Interviewer: The target is the polymer-forming cytoskeletal protein from a Thermoanaerobacterales bacterium.

Target sequence: MFGKKQESMPANLDKVDTIIGKSVQISGSIRAEGILRIEGKVEGEIQSSGDVIITESGVVKSDMKARNAVIAGTYNGNLALEGKLEIRATGKVEGDVKVDGFVVEDGGAFDGKCEMLKKENTLRPKNKDAKTLEESST

Starting minibinder: SRRLYIFPRDGRYKVYVEREDGTRVYYRLPEHVDFRKKRSKLYFRDGRVFLLYDGRFYELEEYEN

In silico complex, binder last:
């Protein structure tokens, strides 16, 4: 289990399966299982069955399919995620994204079109009181 | 640090920041803004949310429900 509790640390890295180091430059296609961490340069196509983490040093110009993505570096290209895109304080994303959740930390930037995947309209909210409180006052 | 959340609700998008005490501060999007239809430059800096949409610049205003 990687990652210690430090607020300045990246997201928990417990299951990072693949690391593309800072000195690496790839031009081509990456197909990964599990969590992929990118510290170097990647151009082309990325497909992962898990999450993709692009660190501050990461520079990616690609089309990506993944589960979730956390971007602290520079990303240019389209993103298709099953889940959430998080742009960290140092992160910059340019391109069109299709995601199920979208979070930007203070300092982060996004430039593109955003299509939120249609979560099933919740006929049964996961917590009726929580939704009601958010709408009325909290 | 502060996080800006963007999510769909009722065919539109909602944008909010969650404070340390768990309360949410919503930001008002101009009615014509649709992140699916036009390229948007969105950035969050020093607790302020800026949007460049369809050639127009907005600093989004906070509001309470």
């Amino acid at each position: 289990m990687f990652g210690k509790k430090q607020e300045s640390m990246p997201a928990n890295l417990d299951k990072v399966d693949t690391i593309i180091g800072k000195s690496v430059q790839i031009s081509g296609s990456i197909r990964a299982e599990g969590i992929l961490r990118i510290e170097g340069k990647v151009e082309g196509e990325i497909q992962s069955s898990g999450d993709v983490i692009i660190t501050e040093s990461g520079v990616v110009k690609s089309d990506m399919k993944a589960r979730n993505a956390v971007i602290a570096g520079t990303y240019n290209g389209n993103l298709a995620l099953e889940g959430k895109l998080e742009i960290r304080a140092t992160g910059k994303v340019e391109g069109d994204v299709k995601v199920d959740g979208f979070v930007v930390e203070d300092g982060g930037a996004f430039d593109g079109k955003c299509e939120m995947l249609k979560k099933e309209n919740t006929l049964r909210p996961k917590n009726k009181d929580a939704k009601t409180l958010e709408e009325s006052s909290t | 640090s502060r996080r800006l959340y963007i999510f769909p609700r009722d065919g539109r998008y909602k944008v909010y920041v969650e404070r340390e005490d768990g309360t949410r501060v919503y930001y008002r999007l101009p009615e014509h803004v649709d992140f699916r239809k036009k390229r948007s430059k969105l950035y969050f800096r020093d607790g302020r949310v800026f949007l460049l949409y369809d050639g127009r610049f907005y600093e989004l205003e906070e509001y309470e429900n």

Designer: All structures and outcomes here are computed predictions, not measurements.

Interviewer: The first trial is L4I. Binder L4, in strand 1, rests against target V104 and shares a backbone hydrogen bond with it. Does the substitution disrupt association?

Designer: Yes, predicted association is severely disrupted, and no reliable bound arrangement emerges. Isoleucine is just as greasy but branches nearer the backbone, so shape probably matters here.

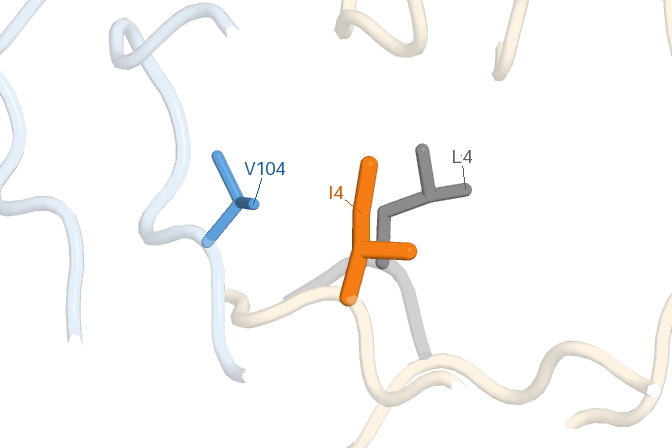
L4I beside target V104, with the old side chain gray, the new one orange and target residues blue. Each close-up shows one of several predicted models, with close polar atoms joined by dashes; a bond that most other predictions lack is treated as absent in the text.

Interviewer: Binder loop residue R39 forms salt bridges with target E94 and D111 and touches G112. Does R39I outperform the starting design?

Designer: No, it is predicted to underperform badly. Isoleucine meets target G112 and K113 but cannot form salt bridges, which likely explains the drop. Binder Y13 also loses its hydrogen bond to the target's M116 backbone.

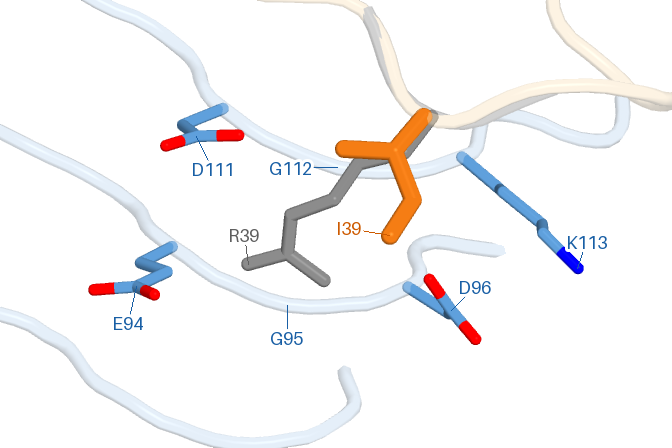
R39I with target E94, D111, G112 and K113.

Interviewer: R39Y replaces the same bridging arginine, together with R45H in strand 4, where binder R45 only grazes target D106 and G107. Would they help or hurt?

Designer: Hurt, by prediction. Tyrosine touches only target G112, the histidine stays marginal, and binder Y13 loses the same bond. I suspect the missing salt bridges, though the substitutions aren't separated.

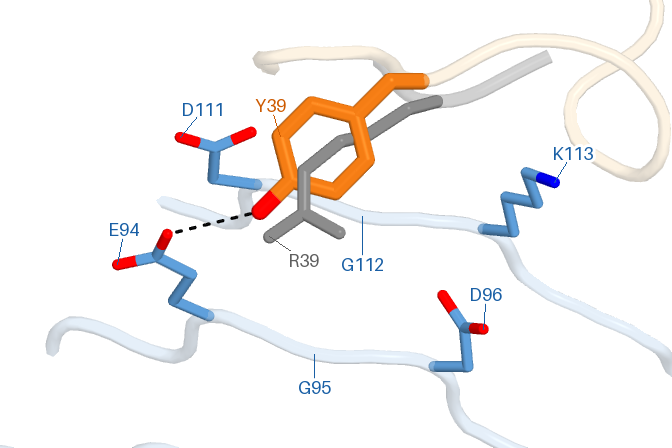
R39Y with target E94, D111 and G112.

Interviewer: Binder I6, in strand 1, pairs backbones with target F102 and leans against it. Does I6N push affinity up or down?

Designer: Predicted affinity goes far down, and the binder cannot be placed with confidence. A polar amide is probably a poor partner for that aromatic ring.

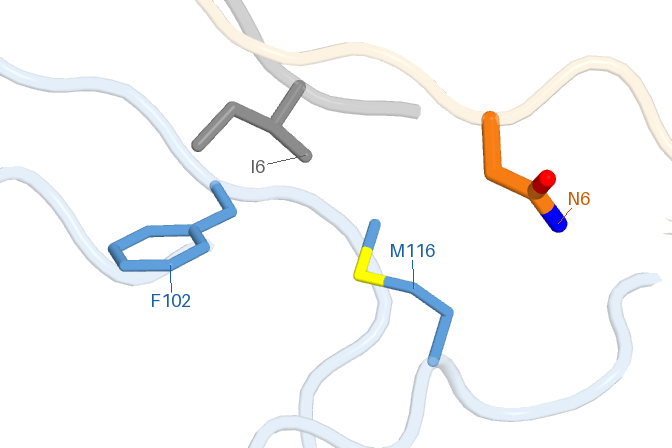
I6N overlaid on the earlier pose, with target F102 and M116.

Interviewer: Back at binder L4, the partner of target V104, is L4S favourable for binding?

Designer: No, it is predicted to be very unfavourable, with no dependable complex. Small, polar serine presumably cannot reproduce leucine's fit.

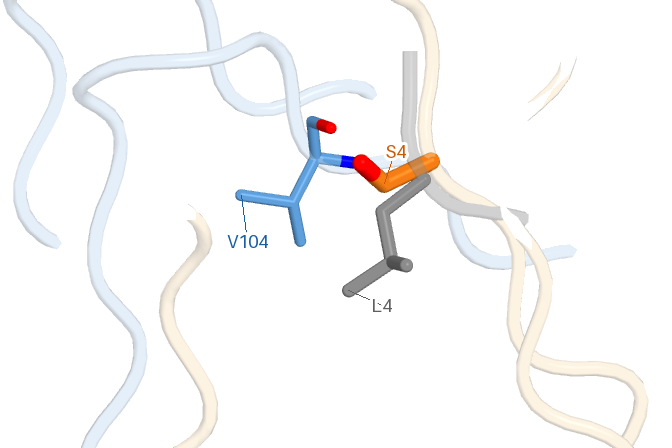
L4S overlaid on the earlier pose, with target V104.

Interviewer: R39E reverses the binder charge that pairs with target E94 and D111. Does it sacrifice binding strength?

Designer: Yes, a great deal of predicted strength. Glutamate touches target G112 and K113 but lies near the acidic D96 and D111, so repulsion likely replaces attraction. Binder K41 gains a salt bridge to target D111 without rescuing the design, and binder Y13 loses its bond to target M116.

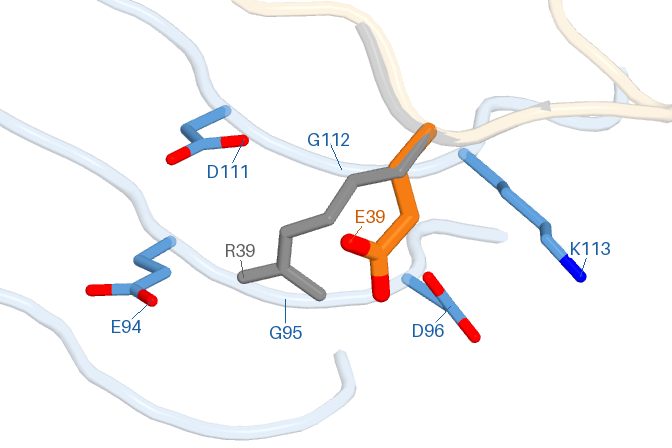
R39E with target E94, D96, D111 and K113.

Interviewer: Next come R9L and L42R. Binder R9, in strand 1, has no steady target contact, while L42, in strand 4, pairs backbones with target F110. Is association disrupted?

Designer: Yes, heavily in the prediction, which finds no convincing placement. A charge beside target F110 may be costly, but I can't assign the damage to either substitution alone.

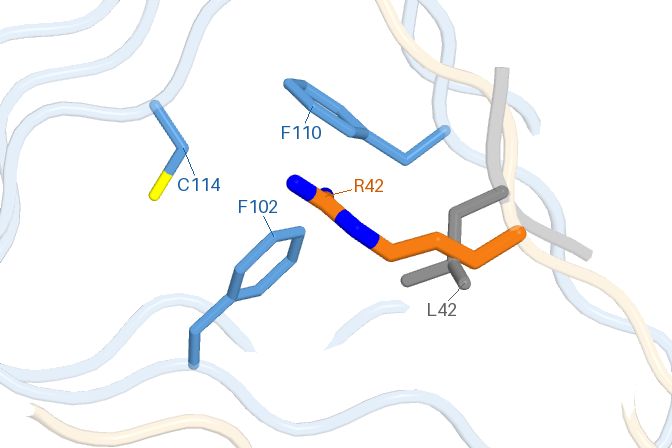
L42R overlaid on the earlier pose, with target F102, F110 and C114.

Interviewer: Binder R2, in the opening loop, holds target D106 through a backbone hydrogen bond and a salt bridge. Does R2K outperform the starting design?

Designer: No, it underperforms in predicted binding. The backbone bond survives, but the salt bridge goes, and binder R39 loses its packing against target D111. Arginine's reach and forked tip seem to matter beyond its charge.

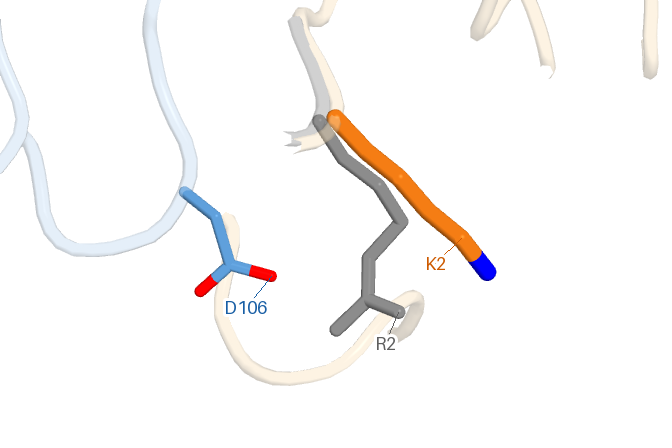
R2K beside target D106.

Interviewer: Binder R24, in strand 3, makes no lasting contact with the target. Would R24W help or hurt?

Designer: It helps the predicted interaction and becomes the current lead. Tryptophan lies against P125 in the target's tail, and its backbone hydrogen-bonds to target N127. Binder P8 and Y13 gain contact with target K119 and E115 respectively, though Y13 loses its bond to target C114. The broad ring may give the tail somewhere to settle.

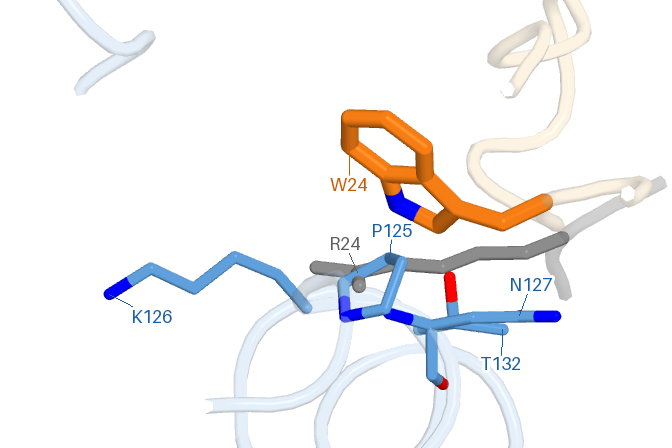
R24W with target P125 and N127, the old binder overlaid on the new pose.

Interviewer: V15L in binder strand 2 comes with Y27M in a loop. Neither old residue steadily touches the target. Does affinity go up or down?

Designer: Up, by prediction, so both join W24 in the current lead. Neither new residue engages the target, but binder Y5 gains contact with target P125, and binder F7 with target R124. The effect may be indirect, and the contacts don't reveal which substitution matters.

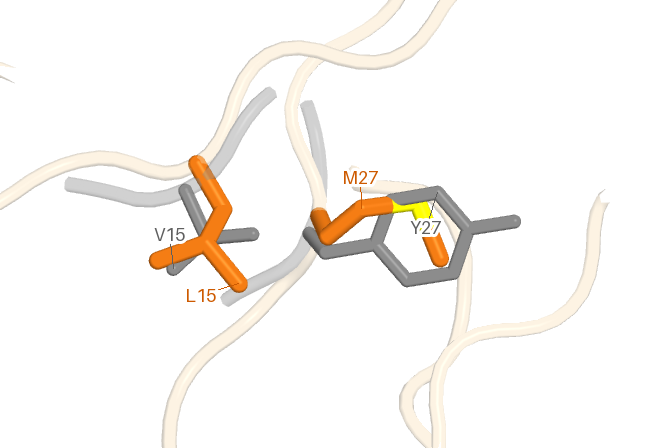
V15L and Y27M, with no target residue close enough to draw.

Interviewer: Now L4A with F44Y. Binder L4 partners target V104, while binder F44, in strand 4, covers target V104, E105 and D106 and pairs backbones with G107 and G108. Is the combination favourable?

Designer: No, it is computed to be strongly unfavourable, leaving no trustworthy pose. Both substitutions alter the packing around target V104, and either could be responsible.

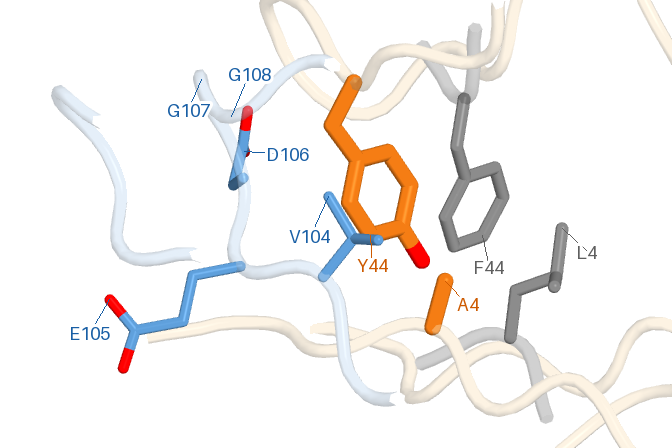
F44Y and L4A with target V104 through G108.

Interviewer: Binder Y5, in strand 1, touches target V103 and the tail residues L123, R124 and P125. Does Y5R sacrifice strength?

Designer: Yes, predicted strength falls. Arginine keeps only target V103, and binder F7 loses target N121. The aromatic ring probably supports the tail better.

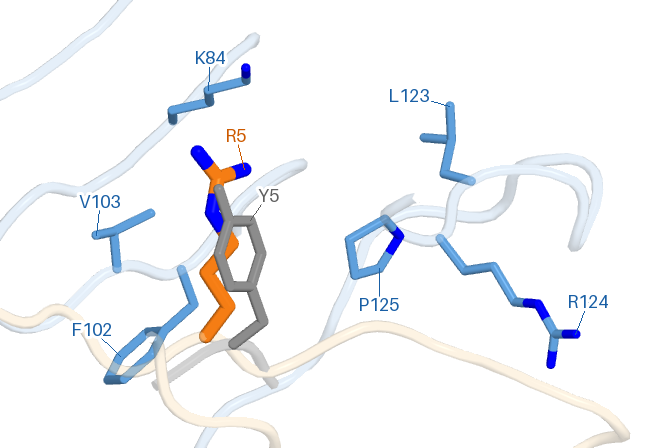
Y5R with target V103, L123, R124 and P125.

Interviewer: R39E returns with S40G. Binder R39 bridges to target E94 and D111, and binder S40, in strand 4, pairs backbones with target G112. Do they disrupt association?

Designer: Yes, modelled association suffers greatly, with no reliable complex. Charge reversal was already very damaging alone. Glycine might also loosen the strand, but its share is unknown.

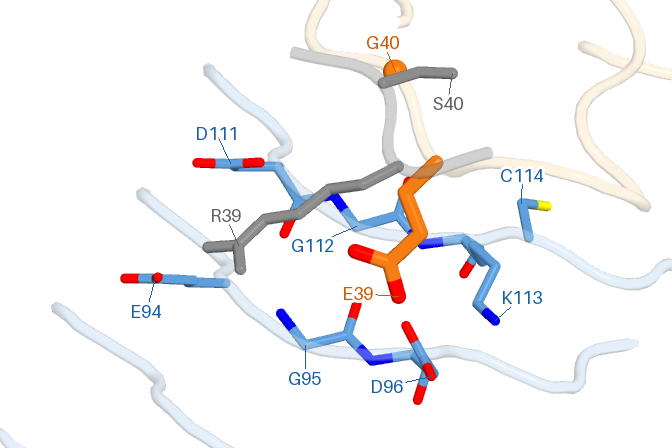
R39E and S40G overlaid on the earlier pose, with target E94, D111 and G112.

Interviewer: S1N changes the binder's first residue, which just brushes target E105 and D106, and F44Y changes the ring over target V104 through D106. Does this variant outperform the current lead?

Designer: No, its predicted binding is far poorer. Asparagine makes no steady contact, tyrosine keeps phenylalanine's contacts, and binder R39 loses packing against target E94. The added hydroxyl may be poorly accommodated, but the contacts don't explain so large a drop, and S1N could contribute.

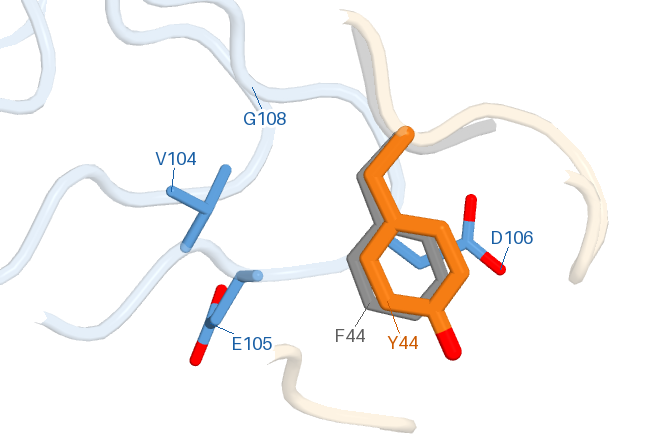
F44Y with target V104, E105, D106 and G108.

Interviewer: R39Y again replaces the partner of target E94 and D111, now with N65Y at the binder's far end, which has no steady target contact. Help or hurt?

Designer: Hurt, and badly, in the prediction. Y39 hydrogen-bonds to target D96 and touches G112 and K113, while Y65 finds no partner. Binder Y13 regains its bond to target C114, and binder Y5 loses target L123. The new bonds apparently cannot replace the salt bridges.

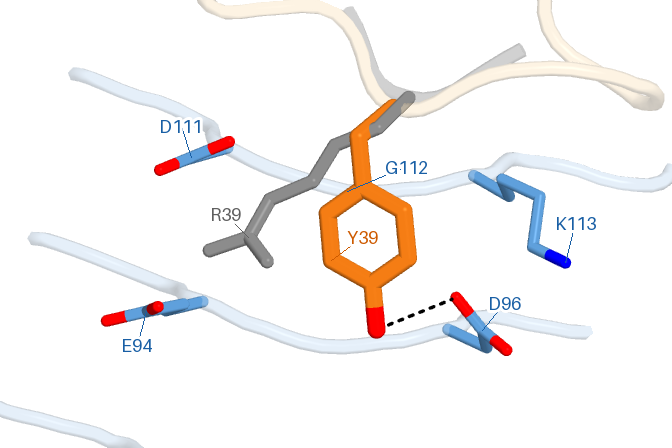
R39Y with target E94, D96, D111 and K113.

Interviewer: W24R reverts the binder residue contacting target P125 and N127. It comes with F35M, in a binder loop that bonds backbone to backbone with target C114. Which way does affinity move?

Designer: Predicted affinity moves up, making this the current lead. The pose shifts, R24 has no steady contact, and binder Y5 and F7 lose contacts with the tail. M35 keeps the backbone bond and nestles against target F110 and C114. Binder R3 gains a salt bridge to target E86, and binder Y13 a bond to the target's C114 backbone. Flexible methionine may fit that patch better than a rigid ring, though F35M is never tried alone.

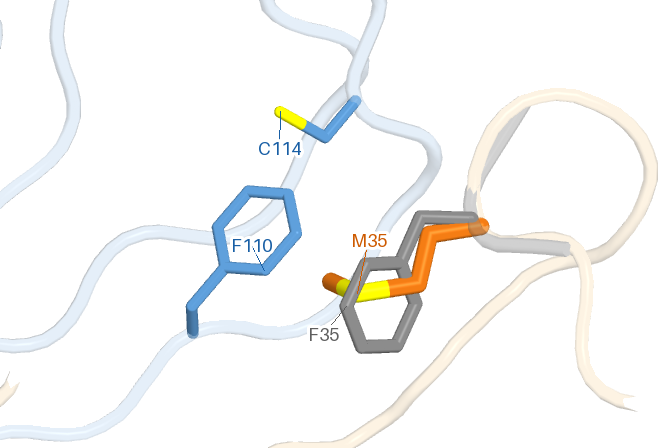
F35M with target F110 and C114, the old binder overlaid on the new pose.

Interviewer: Binder Y5 now rests only on target V103, and binder L42 pairs backbones with target F110. Is Y5R with L42F favourable?

Designer: No, it is predicted to be unfavourable. Both contacts persist, but arginine sits near the target's positive K84, and binder M35 loses target F110. Repulsion, crowding by phenylalanine, or both could account for it.

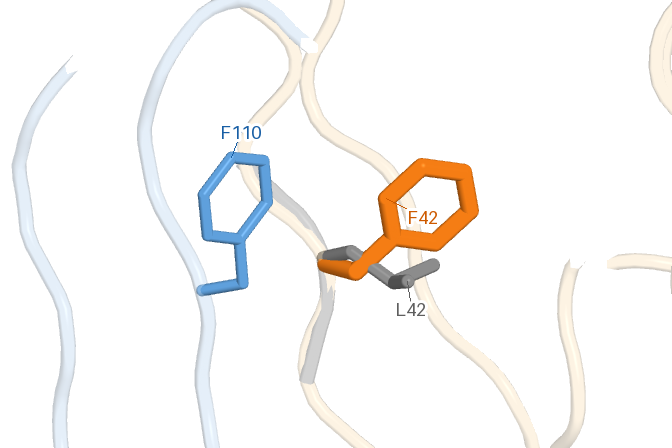
L42F beside target F110.

Interviewer: D10M and G47I both fall in binder loops. D10 has no regular target contact, while the G47 backbone hydrogen-bonds to target D106. Do they sacrifice strength?

Designer: Yes, expected strength drops sharply, and the binder's placement becomes uncertain. Glycine may permit a turn that isoleucine resists, although D10M cannot be cleared.

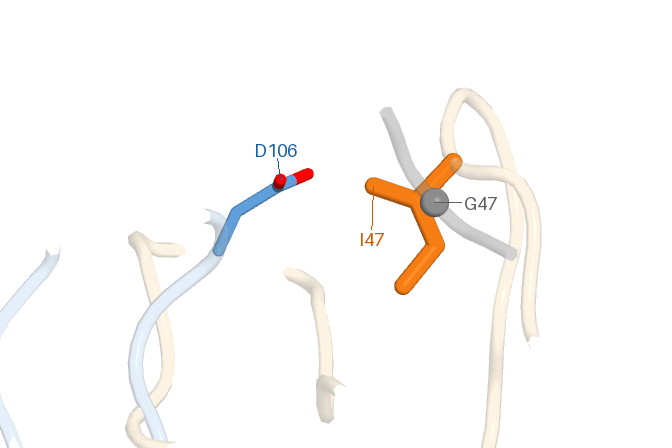
G47I overlaid on the earlier pose, with target D106.

Interviewer: Consider I6W with R9H, both in binder strand 1. I6 pairs backbones with target F102 and touches both it and M116, while R9 has no steady partner. Is association disrupted?

Designer: Yes, severely, according to the prediction. Tryptophan keeps those contacts and histidine adds none, but binder Y13 and M35 both lose packing against target C114. The bulky ring may displace its neighbours, though the trial doesn't isolate it.

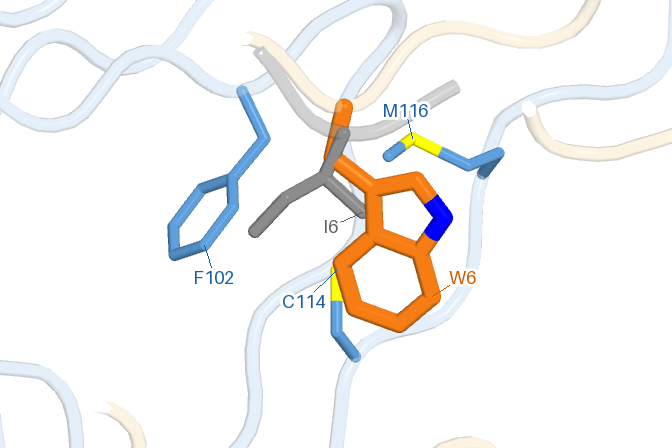
I6W with target F102, C114 and M116.

Interviewer: Which design comes out best overall?

Designer: The one carrying V15L, Y27M and F35M, with position 24 back to arginine. It has a confidently modelled interface and is predicted to bind far better than the start.

Final sequence: SRRLYIFPRDGRYKLYVEREDGTRVYMRLPEHVDMRKKRSKLYFRDGRVFLLYDGRFYELEEYEN

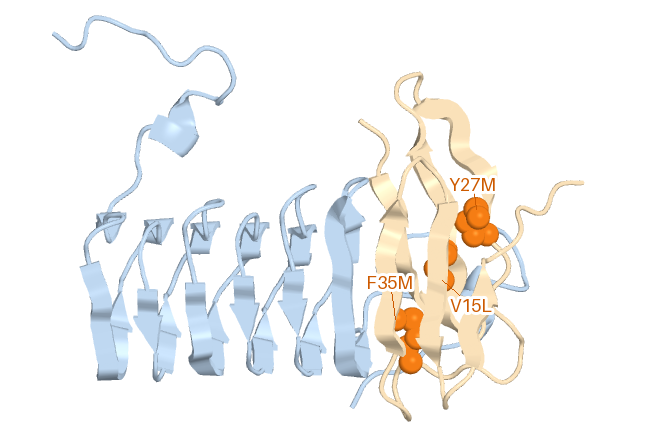
The final complex, with the target pale blue, the binder pale orange and side chains that differ from the start as orange spheres.

Interviewer: So what does this target want from a binder?

Designer: The predictions favour backbone pairing along two stretches. Binder positions 2, 4 and 6 pair with target D106, V104 and F102, while binder positions 35, 40, 42 and 44 follow the target from C114 back to G107.

They favour closely fitted nonpolar side chains on that framework, most clearly leucine at binder position 4 and isoleucine at 6. Paired substitutions suggest, less firmly, keeping leucine at 42, phenylalanine at 44 and glycine at 47, and placing methionine at 35 against target F110 and C114. Binder L15 and M27 help as a pair, apparently indirectly. Arginine is preferred at binder position 39, for target E94 and D111, and at position 2, for target D106.

The predictions argue against removing or reversing the charge at binder position 39, putting arginine in place of Y5, or making the nonpolar positions polar and perhaps bulkier. Even conservative swaps such as L4I and R2K are costly. Some contact with the target's tail appears expendable, so the priority is the paired strands, their snug packing and the arginine salt bridges beside them.